# A nanobody against a Dysgonomonas RelE/ParE family toxin

The binder covers the toxin's N-terminal strand and an adjoining helical surface, where aromatic and aliphatic side chains lie among polar and charged ones. The target is a RelE/ParE family toxin from a type II toxin-antitoxin system of Dysgonomonas, and the binder is a 119-residue nanobody.

Target sequence: MKVVYHRNVAEYLNELVDILYDKEYFGFKEFAYDYVDWIFEQIELSIHRKVKKQAPRHFEKYSQGLSYVVYKRNSNTSWYVFFLKQEDTYLIFYIGNNHNCAQYF

Starting nanobody: QVKLQESGGGLVQPGESLTLSCAVSVRILYLIAMGWYRQAPGKQREMVASIDTVETTTYLDSVKGRFTVSRDNTKNTVKLQMNSLKPEDTAIYYCNAEQYSSGGTYDYWGQGTQVTVSS

The two are predicted to dock like this:
């Protein structure tokens, strides 16, 4: 299994790291990276076993025909991962949380 | 704050191969592009190879077909495979990474690793 990440993912997750650091939840930016790294770990461990659903039309701006999976981090936070699968490769186009994504479902 | 460290440089004979590796202090998934530059004595630093998040590559014309850049998100490395080395490939090779973040695009550089191809 191979996982490849689109530039959109890097851009969004860097913004999230910056927000988490700027809002003083972490004294060092490294800890913000540790918090965000969790989603990469989940994707690489388990995306092949997750129940996949068709992404709402709003997300076609990233690519046509996207699937998504959801990772629940805690009772208030869920992460949505949008991708295409071709053979044994997952191309991740976008990652968002319920605050970014829920309005479109 | 992103730290890069090259390895794999050395002294080789013409026609031999080397593999350079770049270790990164954050997951390379956070970087929009990575690549290799080189600088020979008395010359300007030049781009040798680059690779983006979806593995699209670009090469200096003089190394096409001989050099291959690759990335491995799981091992968190970027590599430069250098085949059919020539004396003109002698240089210090630097790993470079680009990060897009709030405030713009940032570039990071390693300290460099020497590649010497005997003449």
């Amino acid at each position: 299994m191979k996982v490849v990440y689109h530039r959109n993912v890097a851009e969004y997750l860097n913004e999230l790291v910056d927000i988490l650091y700027d809002k003083e939840y972490f004294g060092f930016k490294e800890f913000a990276y540790d918090y965000v790294d969790w989603i990469f770990e989940q994707i690489e461990l388990s995306i092949h076993r997750k129940v996949k659903k068709q992404a709402p039309r709003h997300f076609e701006k990233y690519s046509q025909g996207l699937s998504y999976v959801v990772y629940k981090r805690n009772s208030n936070t869920s992460w949505y991962v949008f991708f295409l699968k071709q053979e044994d490769t997952y191309l991740i186009f976008y990652i968002g949380n319920n605050h970014n994504c829920a309005q479109y479902f | 704050q992103v730290k890069l460290q090259e390895s794999g440089g050395g002294l080789v004979q013409p026609g031999e191969s080397l593999t350079l590796s770049c270790a990164v202090s954050v997951r390379i998934l956070y970087l929009i592009a990575m690549g290799w530059y080189r600088q020979a004595p008395g010359k300007q630093r030049e781009m040798v190879a680059s690779i983006d998040t979806v593995e699209t590559t670009t090469y200096l014309d003089s190394v096409k077909g001989r050099f291959t850049v690759s990335r491995d998100n799981t091992k968190n490395t970027v590599k430069l495979q250098m085949n059919s080395l020539k004396p003109e490939d002698t240089a210090i090779y630097y790993c470079n990474a680009e990060q897009y973040s709030s405030g713009g695009t940032y570039d990071y550089w390693g300290q460099g690793t020497q590649v010497t191809v005997s003449s």

All structures and binding outcomes here are computed predictions, not measurements. Numbering runs sequentially along each chain rather than following an antibody scheme, and CDR1 to CDR3 are the nanobody's binding loops. Each design makes one swap in the working design, the best so far, which is initially the starting nanobody.

## Design 1

Problem: How would binding shift if the binder took on T53W?

Solution: It would probably weaken sharply. In CDR2, T53 hydrogen-bonds to the backbone of target Y5 and R7 and rests against R7. With tryptophan, no reliable binding arrangement emerges. Its bulky ring presumably cannot replace a small hydroxyl so near the target backbone. T53 stays.

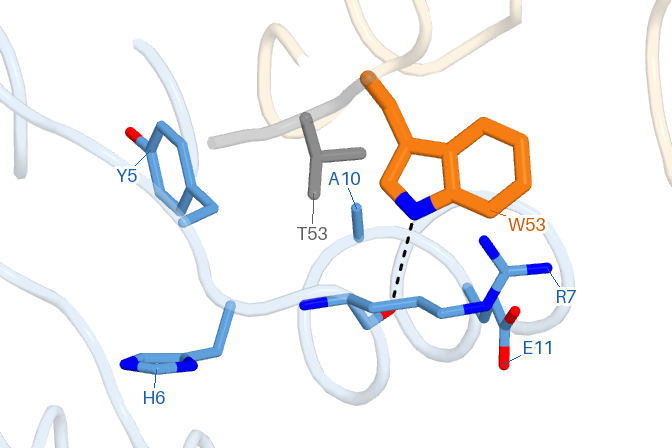
T53W, with the old side chain gray, the new one orange, and target Y5, H6, R7, A10 and E11 blue. Throughout, dashed lines are the polar contacts of just the one model drawn; some don't hold up in repeat predictions, and the text doesn't count them.

## Design 2

Problem: Would I32D likely compromise the binder's hold?

Solution: Yes, probably severely. I32 in CDR1 lies against target R7, and the aspartate variant cannot be placed with confidence. Although aspartate can pair with arginine, the useful contact here may be with arginine's hydrocarbon stem. I32 stays.

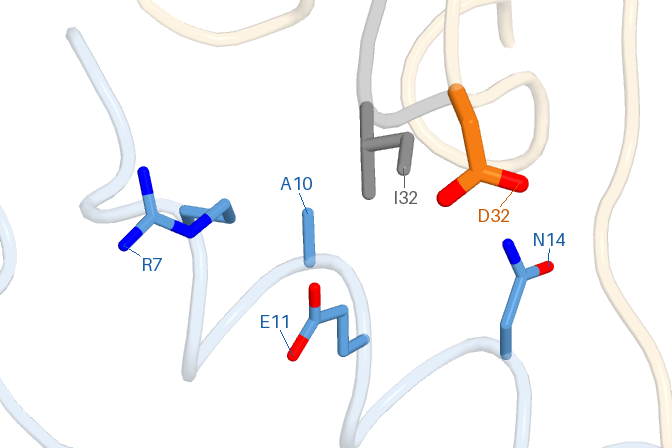
I32D beside target R7, A10, E11 and N14.

## Design 3

Problem: Is I32F affinity-enhancing, affinity-reducing or affinity-neutral?

Solution: It is predicted to be strongly affinity-reducing. Isoleucine's contact with target R7 gives way to an uncertain complex. Phenylalanine is also nonpolar, so the broad, rigid shape of its ring may be the difficulty. The swap is dropped.

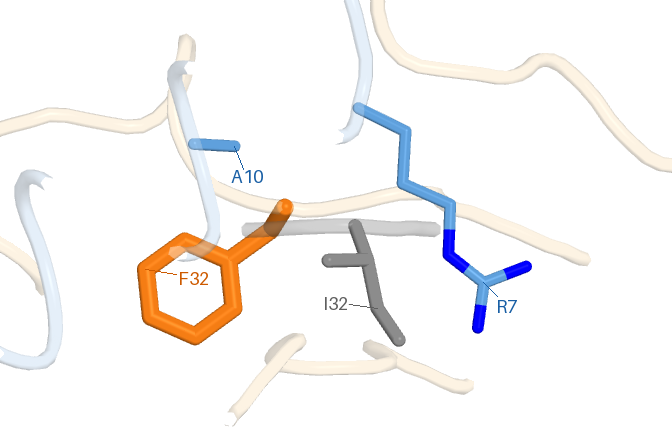
I32F with target R7 and A10.

## Design 4

Problem: V54G would impair recognition of the target. True?

Solution: True, recognition is expected to suffer greatly. V54 in CDR2 sits against target loop residue H6, while the glycine variant has no dependable placement. Glycine removes the contacting side chain and may also loosen the loop next to binder T53. V54 stays.

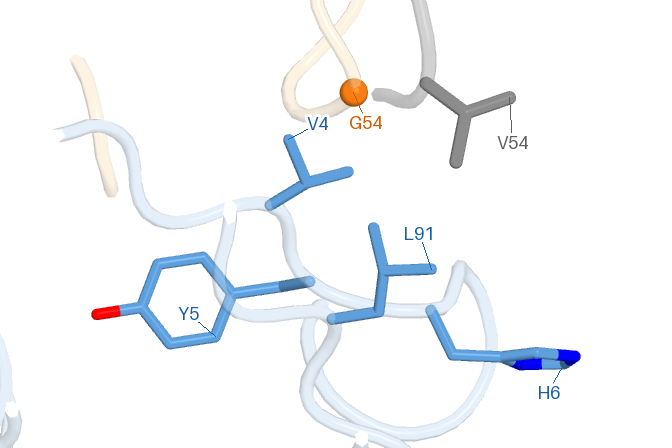
V54G near target V4, Y5, H6 and L91.

## Design 5

Problem: Does the Y100H variant retain, exceed or fall short of the working design's binding?

Solution: It is predicted to exceed it. Y100 in CDR3 leans on target E11, whereas histidine hydrogen-bonds to it. The backbone hydrogen bond to target N14 persists. A smaller polar ring plausibly suits the glutamate better. Y100H joins the working design.

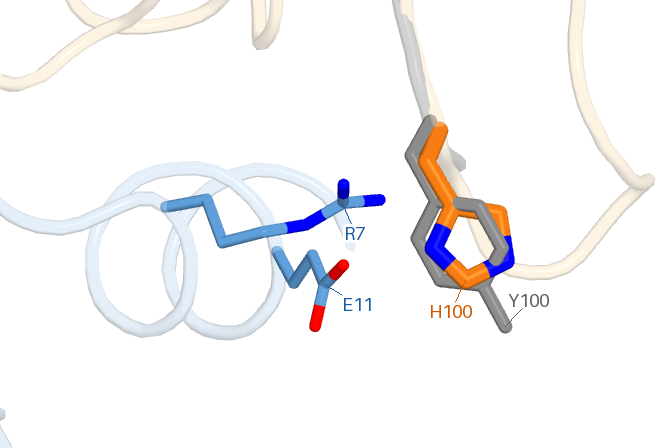
Y100H alongside target R7 and E11.

## Design 6

Problem: How would binding change with L29I?

Solution: It would probably strengthen. Both leucine and isoleucine at this CDR1 position nestle against target Y5 and F40, so the contacts alone do not explain the gain. Branching nearer the backbone may fit these aromatic rings better. L29I is carried forward with Y100H.

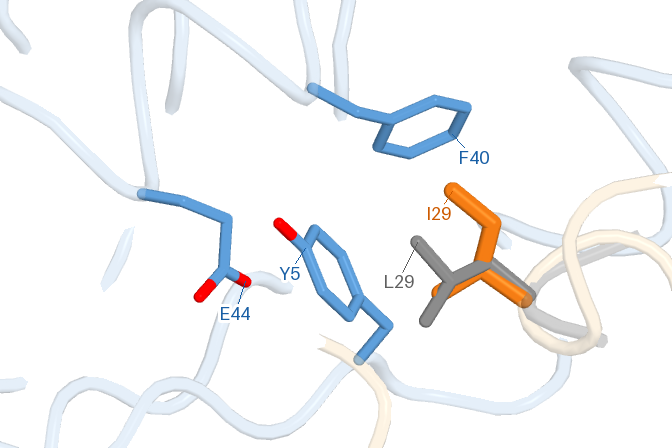
L29I with target Y5, F40 and E44.

## Design 7

Problem: Is Q99Y likely to compromise the hold on the target?

Solution: Yes, a large loss is predicted. Q99 in CDR3 hydrogen-bonds to target N14 and Y33 and presses against N14. Tyrosine yields no trustworthy complex, perhaps because its bulky ring cannot reproduce the bonding geometry of a flexible amide side chain. Q99 stays.

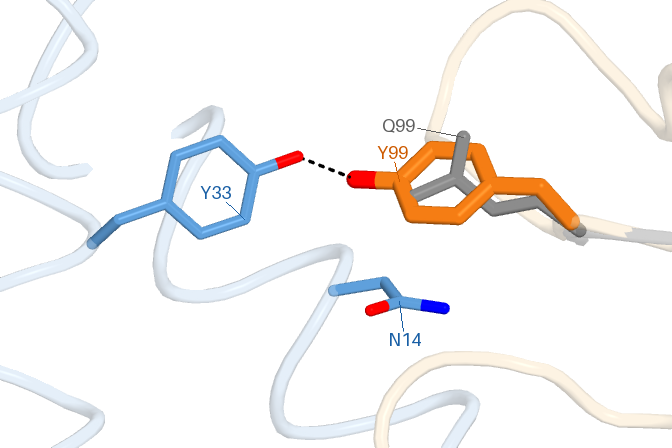
Q99Y beside target N14 and Y33.

## Design 8

Problem: Categorise L31G: affinity-enhancing, affinity-reducing or affinity-neutral.

Solution: The prediction is strongly affinity-reducing. L31 in CDR1 only grazes target A10, yet the glycine variant cannot be positioned reliably. So slight a contact hardly explains this, though glycine might unsettle the loop carrying binder Y30 and I32. L31 stays.

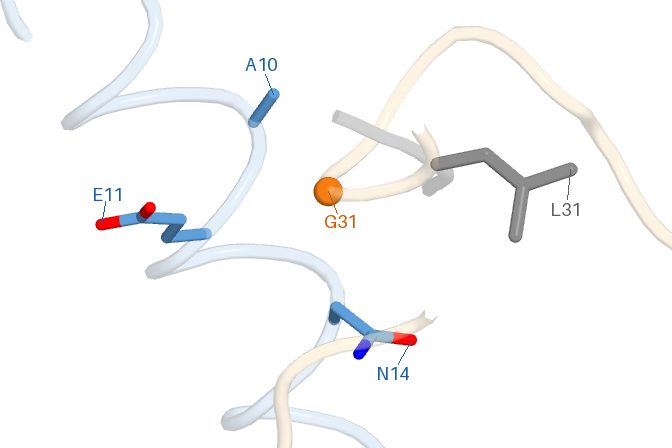
L31G near target A10, E11 and N14.

## Design 9

Problem: I32L would impair recognition. True?

Solution: Not true; predicted recognition stays about steady. Leucine meets target R7 as isoleucine does. Together with the aspartate and phenylalanine results, this suggests a preference for a medium-sized aliphatic side chain. With no clear gain, the working design keeps I32.

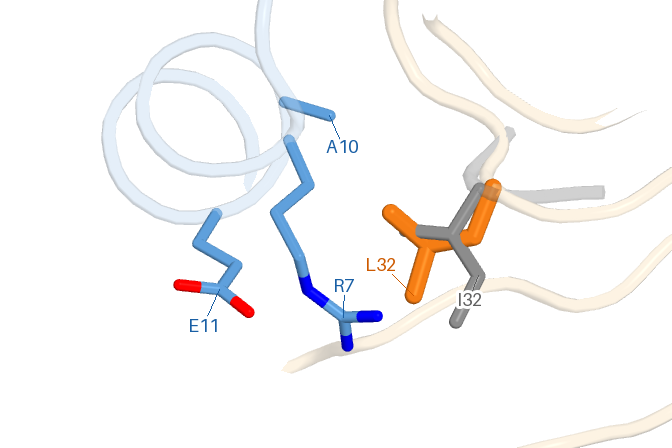
I32L with target R7, A10 and E11.

## Design 10

Problem: Determine whether Y30V retains, exceeds or falls short of the working design's binding.

Solution: It is expected to fall far short. Y30 in CDR1 contacts target L13, N14, Y33, V36 and F40, hydrogen-bonds to D37, and bonds through its backbone to N14. Valine leaves the complex unresolved. It is probably too short for this site and has no polar group for target D37. The swap is dropped.

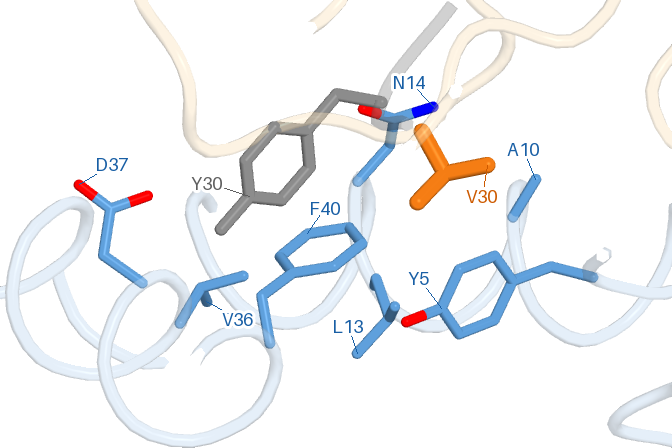
Y30V among target Y5, A10, L13, N14, V36, D37 and F40.

## Design 11

Problem: How would binding shift if the binder took on I29V?

Solution: It would probably stay about the same. The smaller valine still reaches target Y5 and F40. Binder Y30 and framework N73 gain hydrogen bonds to the backbone of target D37 and V3, respectively, without a clear net benefit. I29 stays.

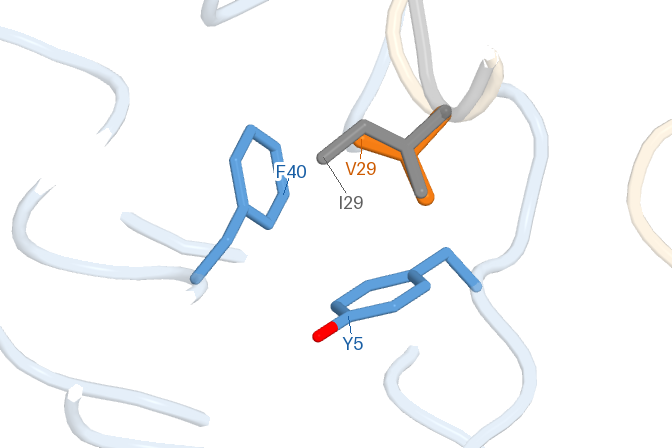
I29V beside target Y5 and F40.

## Design 12

Problem: Would I29F likely compromise the binder's hold?

Solution: Yes, probably by a wide margin. Isoleucine fits against target Y5 and F40, but phenylalanine gives no convincing arrangement. Since leucine, isoleucine and valine are all accommodated, the space may be too tight for a ring. The working design is unchanged.

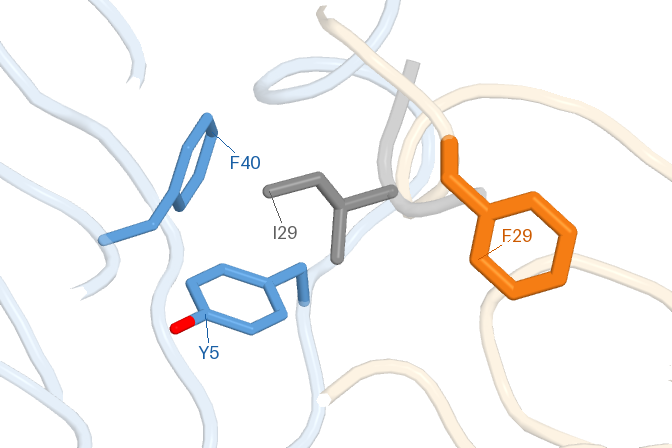
I29F laid onto the earlier design's pose, with target Y5 and F40.

## Design 13

Problem: Is S101P affinity-enhancing, affinity-reducing or affinity-neutral?

Solution: It is predicted to be affinity-reducing. In the working design, S101 in CDR3 only brushes target N14 and D18, as does proline. Its neighbour H100, however, loses its packing against target E11 and its backbone hydrogen bond to N14, while gaining a bond to R7. Proline's constrained backbone may reshape the loop. S101 stays.

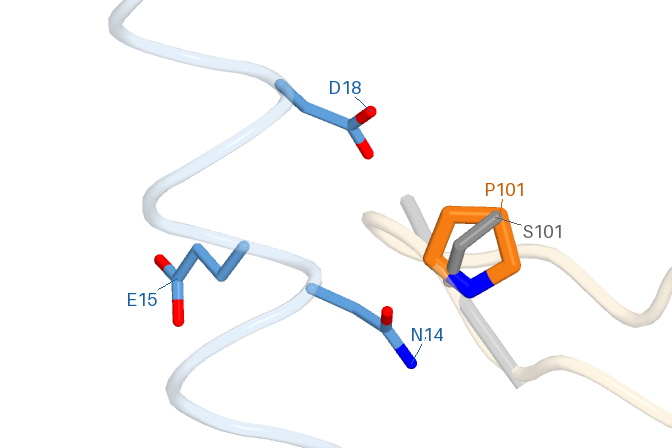
S101P near target N14, E15 and D18.

## Design 14

Problem: Y30H would impair recognition of the target. True?

Solution: Not true; recognition is predicted to improve. Histidine gives up packing against target N14, V36 and F40 but still meets L13 and Y33. It keeps the hydrogen bond to D37 and the backbone bond to N14, and adds a side-chain bond to N14. This polar fit may outweigh the lost packing.

Elsewhere, binder N73 settles against target F40, and binder H100 trades packing against target E11 for a hydrogen bond to R7. Y30H joins the working design.

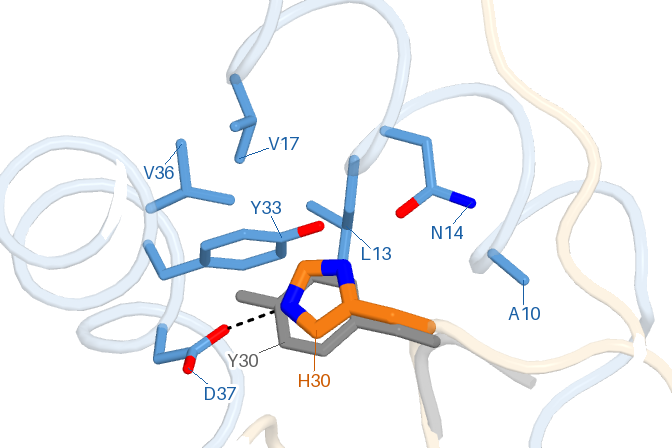
Y30H among target A10, L13, N14, V17, Y33, V36 and D37.

## Design 15

Problem: Does H30F retain, exceed or fall short of the working design's binding?

Solution: It is predicted to fall far short. Phenylalanine packs more widely, against target L13, N14, V17, Y33, V36 and F40, and keeps the backbone bond to N14. However, the side-chain hydrogen bonds to N14 and D37 vanish. Tyrosine and histidine both bond to D37, which suggests that extra packing cannot replace a polar partner here.

Binder R27 gains a salt bridge to target D37, while binder R27 and N73 both lose their packing against target F40. H30 stays.

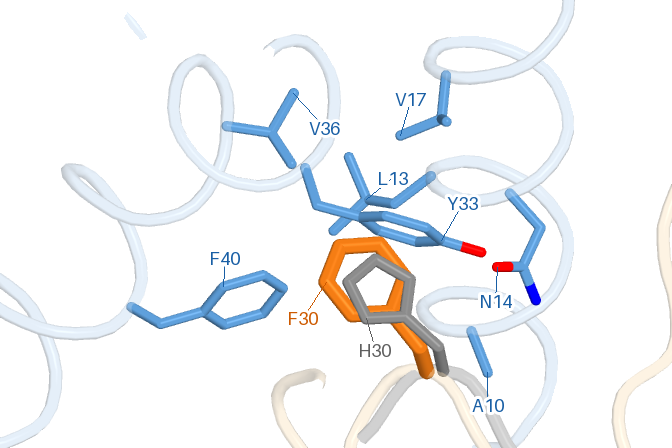
H30F with target A10, L13, N14, V17, Y33, V36 and F40.

## Design 16

Problem: How would binding respond to H30N?

Solution: It would likely weaken greatly. Asparagine can often mimic histidine's hydrogen bonding, yet no credible complex emerges. It may lack the reach to bridge target N14 and D37, as well as a ring to lay against L13 and Y33. H30 stays.

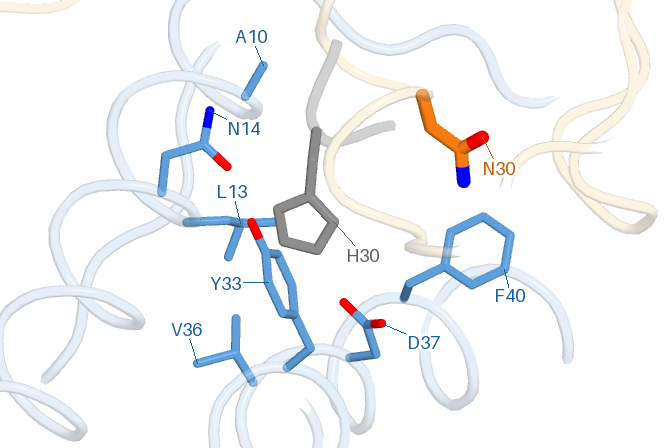
H30N laid onto the earlier design's pose, with target A10, L13, N14, Y33, V36, D37 and F40.

## What this target wants from a binder

The best design overall carries L29I, Y30H and Y100H. It is predicted to bind far better than the starting nanobody, through a confidently modelled interface.

Final sequence: QVKLQESGGGLVQPGESLTLSCAVSVRIIHLIAMGWYRQAPGKQREMVASIDTVETTTYLDSVKGRFTVSRDNTKNTVKLQMNSLKPEDTAIYYCNAEQHSSGGTYDYWGQGTQVTVSS

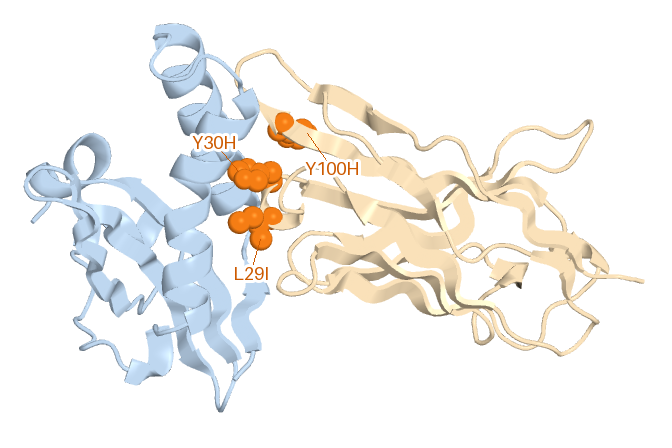
The final complex, with the target pale blue, the binder pale orange, and the side chains changed by L29I, Y30H and Y100H as orange spheres.

In CDR1, the predictions favor a hydrogen-bonding ring at position 30, with histidine ahead of tyrosine, to engage target N14 and D37 while resting on L13 and Y33. Nearby they favor aliphatic side chains: isoleucine or valine at 29 against target Y5 and F40, and isoleucine or leucine at 32 against target R7.

In CDR2, they favor keeping the small hydroxyl-bearing T53 against the target backbone, along with V54, which meets target V4 in the final complex. In CDR3, they favor polar partners: Q99 for target N14 and Y33, and H100, which ends up bonded to target R7 and, through its backbone, N14. Binder E55 also pairs with target K2, and binder S102 with target D18, although no swap tests these contacts.

The predictions argue against bulky rings at binder positions 29, 32, 53 and 99, aspartate at 32, glycine at 31 or 54, proline at 101, and a short or wholly nonpolar side chain at 30.